A surface that mixes arginines with aromatic rings poses two problems for a binder: its charges need partners once water is displaced, and its rings need close, well-shaped cover. The site considered here, made largely of loops on an SMI1/KNR4 family protein from Bacteroidales, was such a surface, and the binder was a nanobody (VHH).

Target sequence: MKSDYEEIRNLMFKLSHLGVWKFSEEGGFFIGETPYRRTTVWQNTIFPKISMKEVEIMEDEMHRRIAPSYVDFLTSFSNGLRVHRTLSLYGYRYSFKRDAAHNQQPFNLVWINQTEKPRNSTDDMFFIGTYNWDHSYLYVTPDQKVHFCHRWDATSLLTWDSITDMLISEINRIYTLFDDNGMEIDPEHPSIPVI

Starting nanobody: QVQLVESGGGLVQSGDSLRLSCTASGRIFDPDFNGWYRQAPGKRRELVADIFKNGRTYYADSVKGRFTISRDNTKDTVYLQMNSLKPEDTAVYYCNALDYEEFEHYWGKGTQVTVSS

Here is the predicted structure of the unmutated complex.
């Protein structure tokens, strides 16, 4: 049986007509190069997957376990993810120095779970990502479901059965917000799944 | 490297006003949003206010109507105007900034605000 990760990869590569840059032999990709100001930006990013070593480093720093389904995502598919510069899943960040490779690694999964959490969040909520529009959150619960909430309130506003269900659903939805040239159809329209 | 430096904290009396500043130093910096957080002794760090690049703002219920966040892009500075201060506002105030395009998320080291009754 093909994994849902193969479907997610195929979706991410639908922007390949706009260019692909493999920045890592371990499977790091920038996909969909579009104009931005006086230069260009990449719409989608897949990071090289990590090992259990990096997972354990993050768990030690946080003093808690990463949600099992997210450990599977990080170690089997990608160290985070970026979809149309709109949805970001977080991962292990090797270096905090600004250098030429700073965009080849994700936002720090440790920070989102230690420093920035909505009020009324509980210890069984594991935060995995944000939306650029308003820095709203995605988190995983012990039943391995994924929830969407506002930045300041962890009350669940939308739920998916799994990380892979969420990604398949959200990548397809986000793609409806952009044209074939990778440009936002209506920049004033909120890009979050619930307004 | 970008550094965020808070200033404007101090000791004031209940009912007074203070204006905090958070200035980015180093290279030119155009974040997608800025926030102010505060942490009182023995409590978790809590969000006070946000301002986004498009001007959208959000406030915690405890400060709404008393505090105003604003940004001067020409000075790379974010302000928190704090009016009608209460002893409950006593905390270390931290600013932050996030730039999605540069994959950068920064925190300042904080500035103490103490409100006496």
């Amino acid at each position: 049986m093909k994994s849902d990760y193969e479907e997610i990869r195929n979706l991410m590569f639908k922007l390949s007509h706009l260019g692909v840059w493999k920045f890592s032999e371990e499977g790091g990709f920038f996909i969909g190069e579009t104009p931005y100001r006086r230069t260009t930006v990449w719409q989608n990013t897949i990071f090289p997957k990590i090992s259990m070593k990096e997972v354990e480093i993050m768990e030690d720093e946080m003093h808690r376990r990463i949600a099992p389904s997210y450990v599977d995502f990080l170690t089997s598919f990608s160290n985070g993810l970026r979809v149309h510069r709109t949805l970001s899943l977080y991962g292990y960040r090797y270096s905090f120095k600004r250098d030429a490779a700073h965009n080849q690694q994700p936002f720090n999964l440790v920070w989102i779970n230690q420093t920035e959490k909505p009020r009324n969040s509980t210890d069984d909520m594991f935060f995995i990502g944000t939306y650029n529009w308003d820095h709203s959150y995605l988190y995983v619960t012990p039943d391995q479901k994924v929830h969407f909430c506002h930045r300041w309130d962890a009350t669940s506003l939308l739920t998916w059965d799994s990380i892979t269900d969420m990604l398949i659903s959200e990548i397809n939805r986000i793609y409806t917000l952009f044209d074939d040239n990778g440009m936002e159809i209506d920049p004033e329209h909120p890009s979050i799944p619930v307004i | 490297q970008v550094q965020l430096v808070e200033s404007g904290g101090g000791l004031v009396q209940s009912g007074d006003s203070l204006r905090l500043s958070c200035t980015a130093s180093g290279r030119i910096f155009d974040p997608d949003f800025n926030g102010w957080y505060r942490q009182a002794p023995g409590k978790r760090r809590e969000l006070v206010a946000d301002i986004f690049k498009n001007g959208r703002t959000y406030y915690a219920d405890s400060v709404k109507g008393r505090f105003t966040i604003s940004r001067d892009n020409t000075k790379d500075t974010v302000y928190l105007q704090m009016n009608s201060l209460k002893p409950e506002d006593t905390a270390v105030y931290y600013c932050n900034a996030l730039d999605y395009e540069e994959f950068e998320h920064y925190w300042g080291k904080g500035t103490q605000v103490t409100v006496s009754s």

Residues are numbered sequentially along each chain, not by an antibody convention. All structures and binding changes came from a model's predictions of each variant's interface, and none was measured.

At the start, the binder's CDR3 lay against target R82, R98, H102 and F107, while CDR1 and CDR2 reached target H135, R151 and W152. Each variant was compared with the parent, the best design up to that point.

## An acid and two rings

Should D50→Y, Y100→N and F103→Q be adopted together, the model predicted, the target would be held far more weakly. Binder D50 in CDR2 had formed a salt bridge with target R151, and both CDR3 rings had rested on target F107. The variant could not be placed reliably, so its contacts were unknown and no single swap could be blamed.

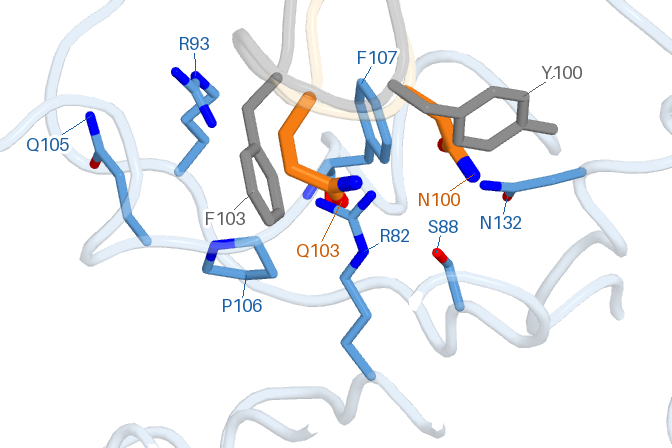
F103→Q and Y100→N laid onto the parent's pose near target R82, P106, F107 and N132, with old side chains gray, new ones orange and target residues blue. Only one of the repeated predictions is pictured each time, with dashes for its possible hydrogen bonds; the discussion ignores those that don't recur across predictions.

## An isomer at position 98

Introducing L98→I into CDR3 raised the predicted affinity. The leucine had touched only target F107, whereas isoleucine reached both F107 and H135. Branching nearer the backbone may have suited the space between these rings, and the gain came even though binder E102 lost its salt bridge to target R98. This variant became the parent.

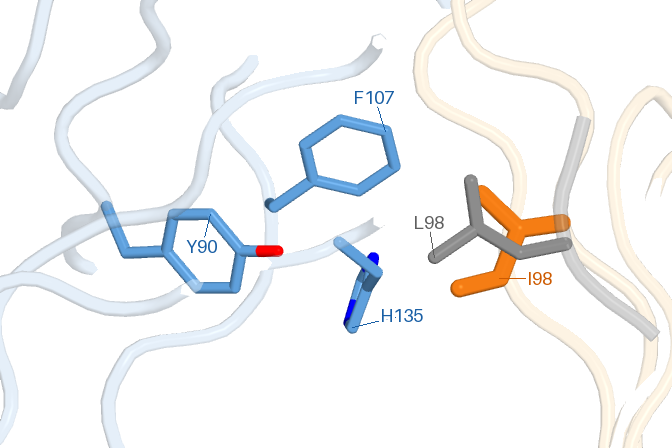
L98→I beside target Y90, F107 and H135.

## Glycine at position 103

F103→G greatly weakened the computed affinity. The binder's phenylalanine had nestled among target F47, R82, N103, P106 and F107. Glycine kept the backbone hydrogen bond to target R93 but none of that packing, which suggested that the ring served as an anchor.

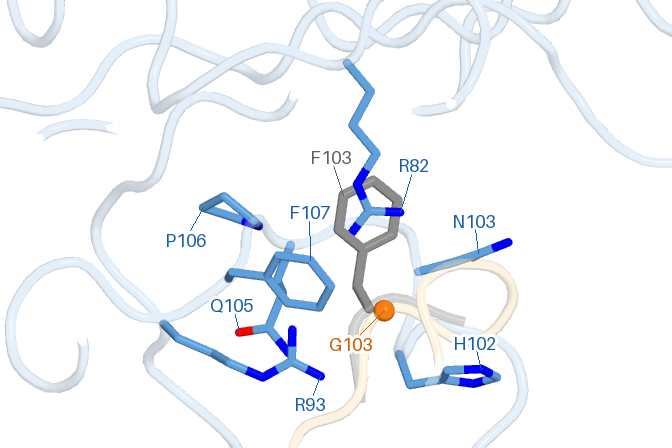
F103→G among target R82, R93, N103, P106 and F107.

## Moving the acids

Given D30→Q, Y100→E and E102→W, the binder was expected to bind better. In CDR3, E100 gave up the tyrosine's contacts with target H135 but formed a salt bridge with target R82, still lying against F107 and N132. Binder W102 replaced a hydrogen bond to target H102 with packing across both H102 and R98; a broad indole suits the flat faces of histidine and arginine. In CDR1, Q30 lost the aspartate's salt bridge to target R37 and found no lasting partner. This comparison could not divide the credit, and all three swaps passed into the new parent.

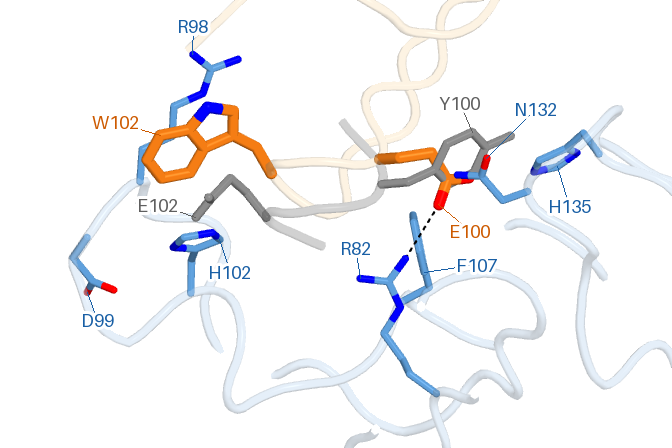
Y100→E and E102→W near target R82, R98, H102 and F107.

## Positions 102 and 105

Predicted binding with W102→E and H105→Q worsened sharply. Binder E102 hydrogen-bonded to target H102 but no longer covered target R98. Binder H105, also in CDR3, had fitted among target Y90, F107, W111 and E116, with a hydrogen bond to E116; glutamine touched only W111. Either loss could have contributed.

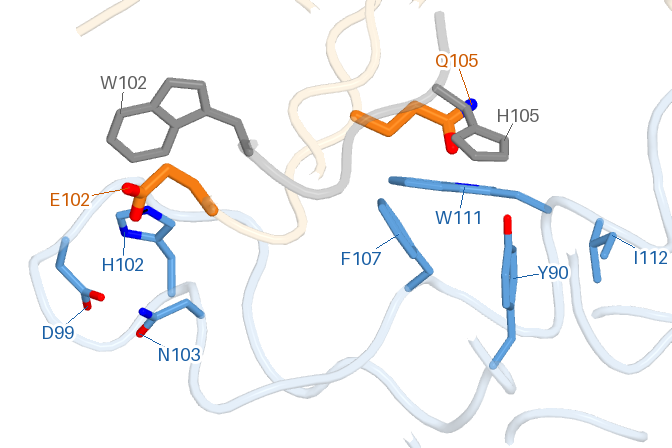
H105→Q and W102→E near target Y90, H102, F107 and W111.

## Position 102 alone

Should W102→E be adopted by itself, the target was expected to be held more weakly. This time the glutamate lay against both target R98 and H102 and added hydrogen bonds to H102 and R93, so the contacts alone did not explain the decline. The indole may simply have covered the surface better, at less cost in shedding water. With this swap isolated, tryptophan earned some credit for the earlier gain.

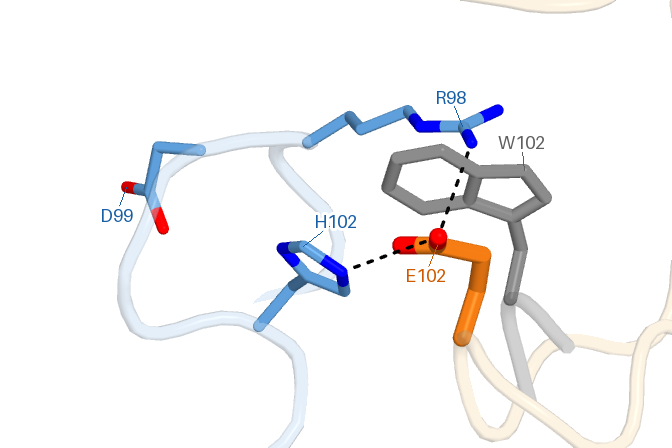
W102→E beside target R98, D99 and H102.

## Positions 100 and 105

Introducing E100→Y and H105→Q lowered the modelled affinity. The tyrosine regained its contacts with target H135 but gave up the salt bridge to target R82. Binder Q105 kept a hydrogen bond to target E116 and touched W111, yet lost Y90 and F107. Preserving the hydrogen bond was apparently not enough in this combination.

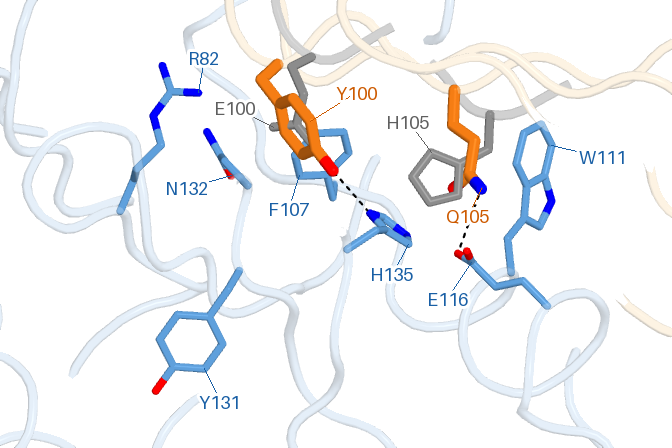
E100→Y and H105→Q near target R82, F107, W111, E116 and H135.

## Position 105 alone

H105→Q on its own greatly weakened the predicted affinity. The glutamine engaged only target W111, and both it and the binder's framework W107 lost hydrogen bonds to target E116. Histidine probably suited this spot because one flat ring could fit among aromatics while bonding to an acid. The drop was larger than when tyrosine occupied position 100, a reminder that swaps need not add up simply.

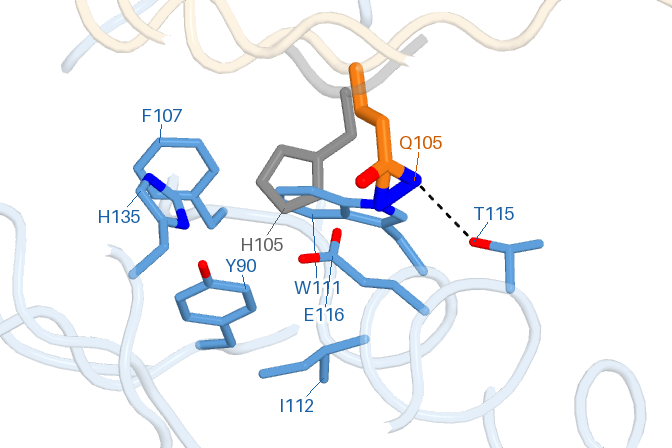
H105→Q among target Y90, F107, W111 and E116.

## Positions 56 and 102

Given R56→F and W102→D, the binder was predicted to bind far worse. Binder R56 in CDR2 had lain against target W133 and hydrogen-bonded to its backbone, a bond that a phenyl ring cannot supply. Aspartate offered little surface to replace the indole over target R98 and H102. No dependable pose emerged, so these explanations remained conjecture.

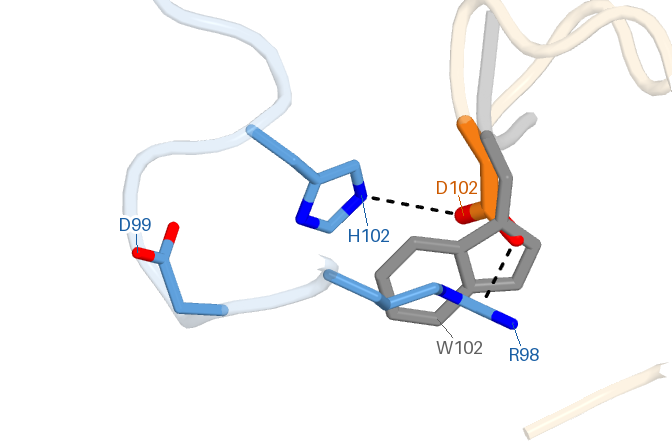
W102→D beside target R98, D99 and H102.

## Proline at position 100

Computed binding with E100→P worsened. Proline lost the salt bridge to target R82 and only grazed F107 and N132. The position seemed to need a side chain long enough to reach them, although proline's restriction of the backbone could also have mattered.

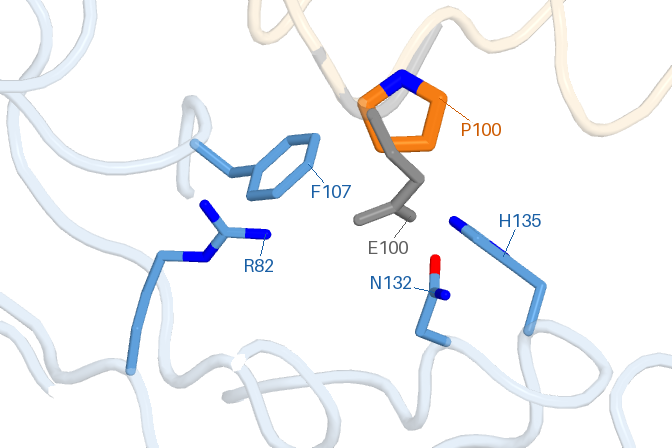
E100→P near target R82, F107, N132 and H135.

## Replacing two CDR3 glutamates

Should Q30→D, E100→Y and E104→L be adopted, the target would be held more weakly, according to the model. Binder D30 did not recover its old bridge to target R37. Tyrosine again traded the R82 salt bridge for contact with target H135, while binder L104 settled against target H102 and abandoned the glutamate's bridge to R98. Removing two acids from an arginine-rich surface was a plausible cause, though their separate effects were unresolved.

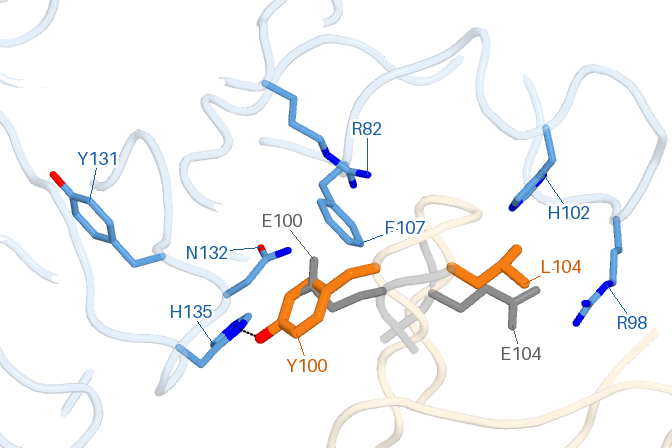
E100→Y and E104→L near target R82, R98, H102 and H135.

## Positions 98 and 99

Introducing I98→R and D99→T greatly lowered the predicted affinity. The binder's new arginine made more contacts than isoleucine had, hydrogen-bonding to target Y90 and H135 and lying against F107. Threonine, however, lost the aspartate's salt bridge to target R98 and merely brushed F107. Both swaps made CDR3 less negative against a positive site, which may have outweighed the added bonds.

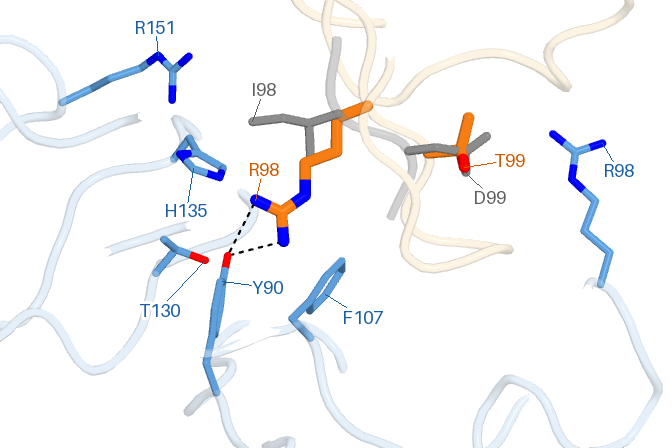
I98→R and D99→T near target Y90, R98, F107, H135 and R151.

## Leucine at position 58

Y58→L in CDR2 weakened the modelled affinity. Both side chains rested on target W152, so no partner was lost. A flat aromatic ring presumably matched the indole better than a smaller, branched side chain did.

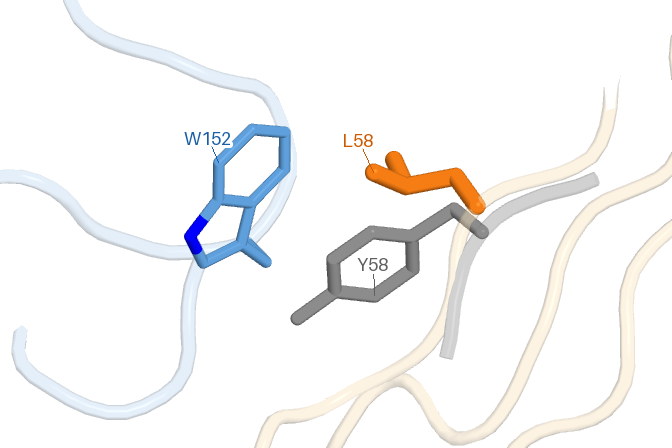
Y58→L beside target W152.

## Positions 50 and 58

Given D50→S and Y58→W, the binder was expected to bind better. Binder W58 kept the contact with target W152 and offered a broader ring, consistent with the leucine result. Serine surrendered the salt bridge to target R151, but binder F33 now lay against that arginine, and framework R44 engaged target R119. The bridge thus appeared dispensable in this setting, although neither swap was tested alone. Both were carried into the new parent.

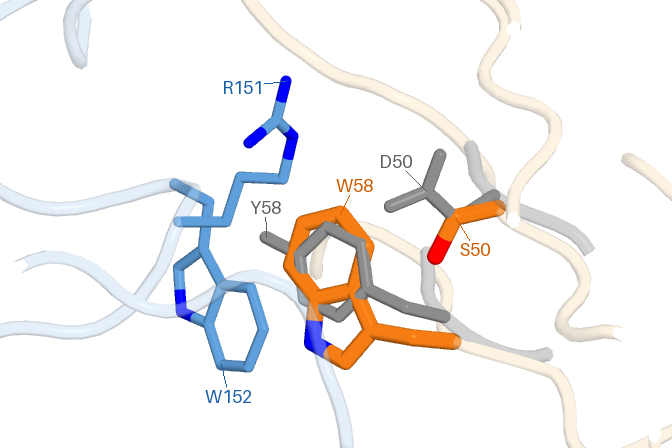
Y58→W and D50→S beside target R151 and W152.

## Glycine at position 33

Predicted binding with F33→G worsened. This CDR1 ring had spanned target H135 and R151, whereas glycine scarcely reached H135. Binder S50 and N96 gained hydrogen bonds to R151, but these apparently did not make up for the missing ring and the loss of binder R44's contacts with target R119.

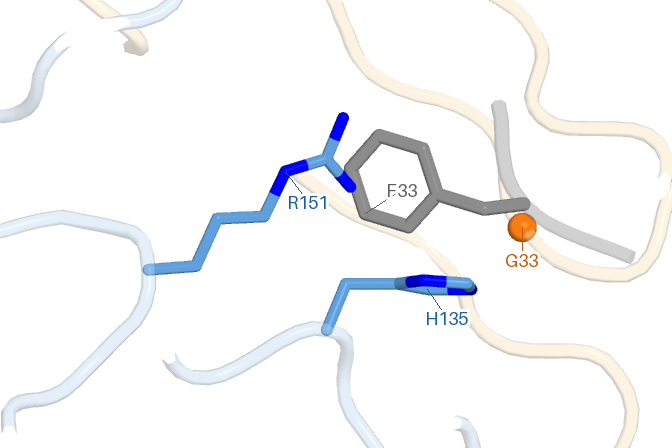
F33→G beside target H135 and R151.

## A swap in each CDR

Should R27→K, K53→R and I98→Y be adopted, the model predicted, the target would be held far more weakly. Binder R27 had only skimmed target R98, and binder K53 had sat near the like charge of target R37; both swaps preserved charge. Tyrosine may have crowded the spot where isoleucine met target H135, but with no trustworthy pose and three changes at once, the cause stayed open.

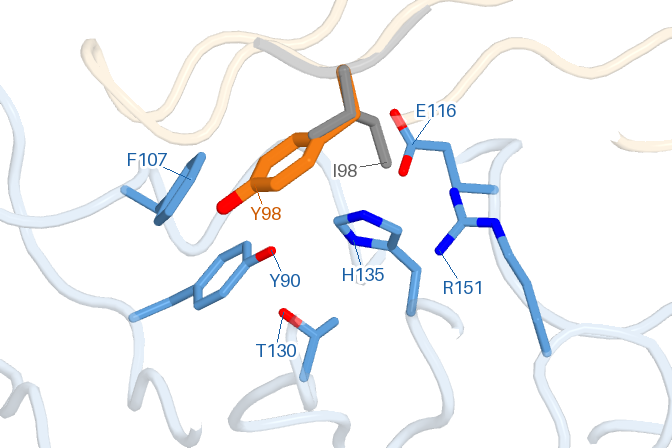
I98→Y laid onto the parent's pose near target Y90, F107 and H135.

## The resulting design

The best design was the one that introduced S50 and W58, carrying D30→Q, D50→S, Y58→W, L98→I, Y100→E and E102→W in all. Its interface was modelled with confidence, and its predicted binding was far better than that of the starting nanobody.

Final nanobody: QVQLVESGGGLVQSGDSLRLSCTASGRIFQPDFNGWYRQAPGKRRELVASIFKNGRTWYADSVKGRFTISRDNTKDTVYLQMNSLKPEDTAVYYCNAIDEEWFEHYWGKGTQVTVSS

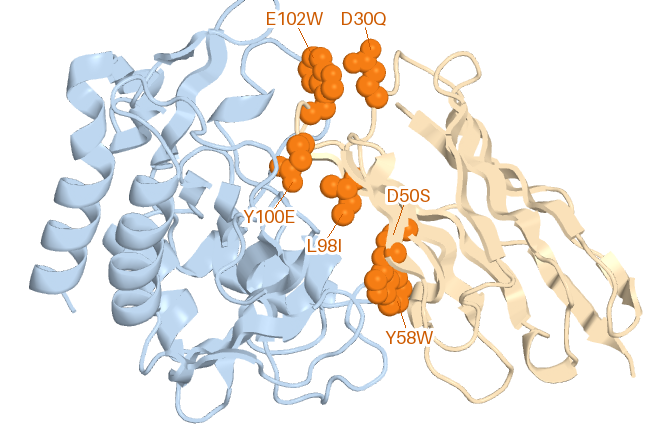
The whole final complex, with the target pale blue, the binder pale orange and side chains that differ from the start shown as orange spheres.

## What the target asked of a binder

The predictions favored an interface carried by rings, above all two in CDR3: binder F103 among target R82, N103, P106 and F107, and binder H105 among target Y90, F107, W111 and E116. They also favored binder W102 over target R98 and H102, F33 across target H135 and R151, and a broad aromatic at 58 against target W152. At binder position 98, isoleucine was preferred to leucine.

Around these rings, the favored design placed acids: binder E100 toward target R82, and D99 and E104 toward target R98. The evidence here was less direct, resting mostly on combined swaps, and the acids at binder positions 30 and 50 could be given up alongside other changes. The predictions argued against stripping rings back to glycine, replacing them with polar side chains at 102 or 105, putting proline at 100, and making CDR3 less acidic overall. Extra hydrogen bonds were no reliable substitute for a well-placed ring.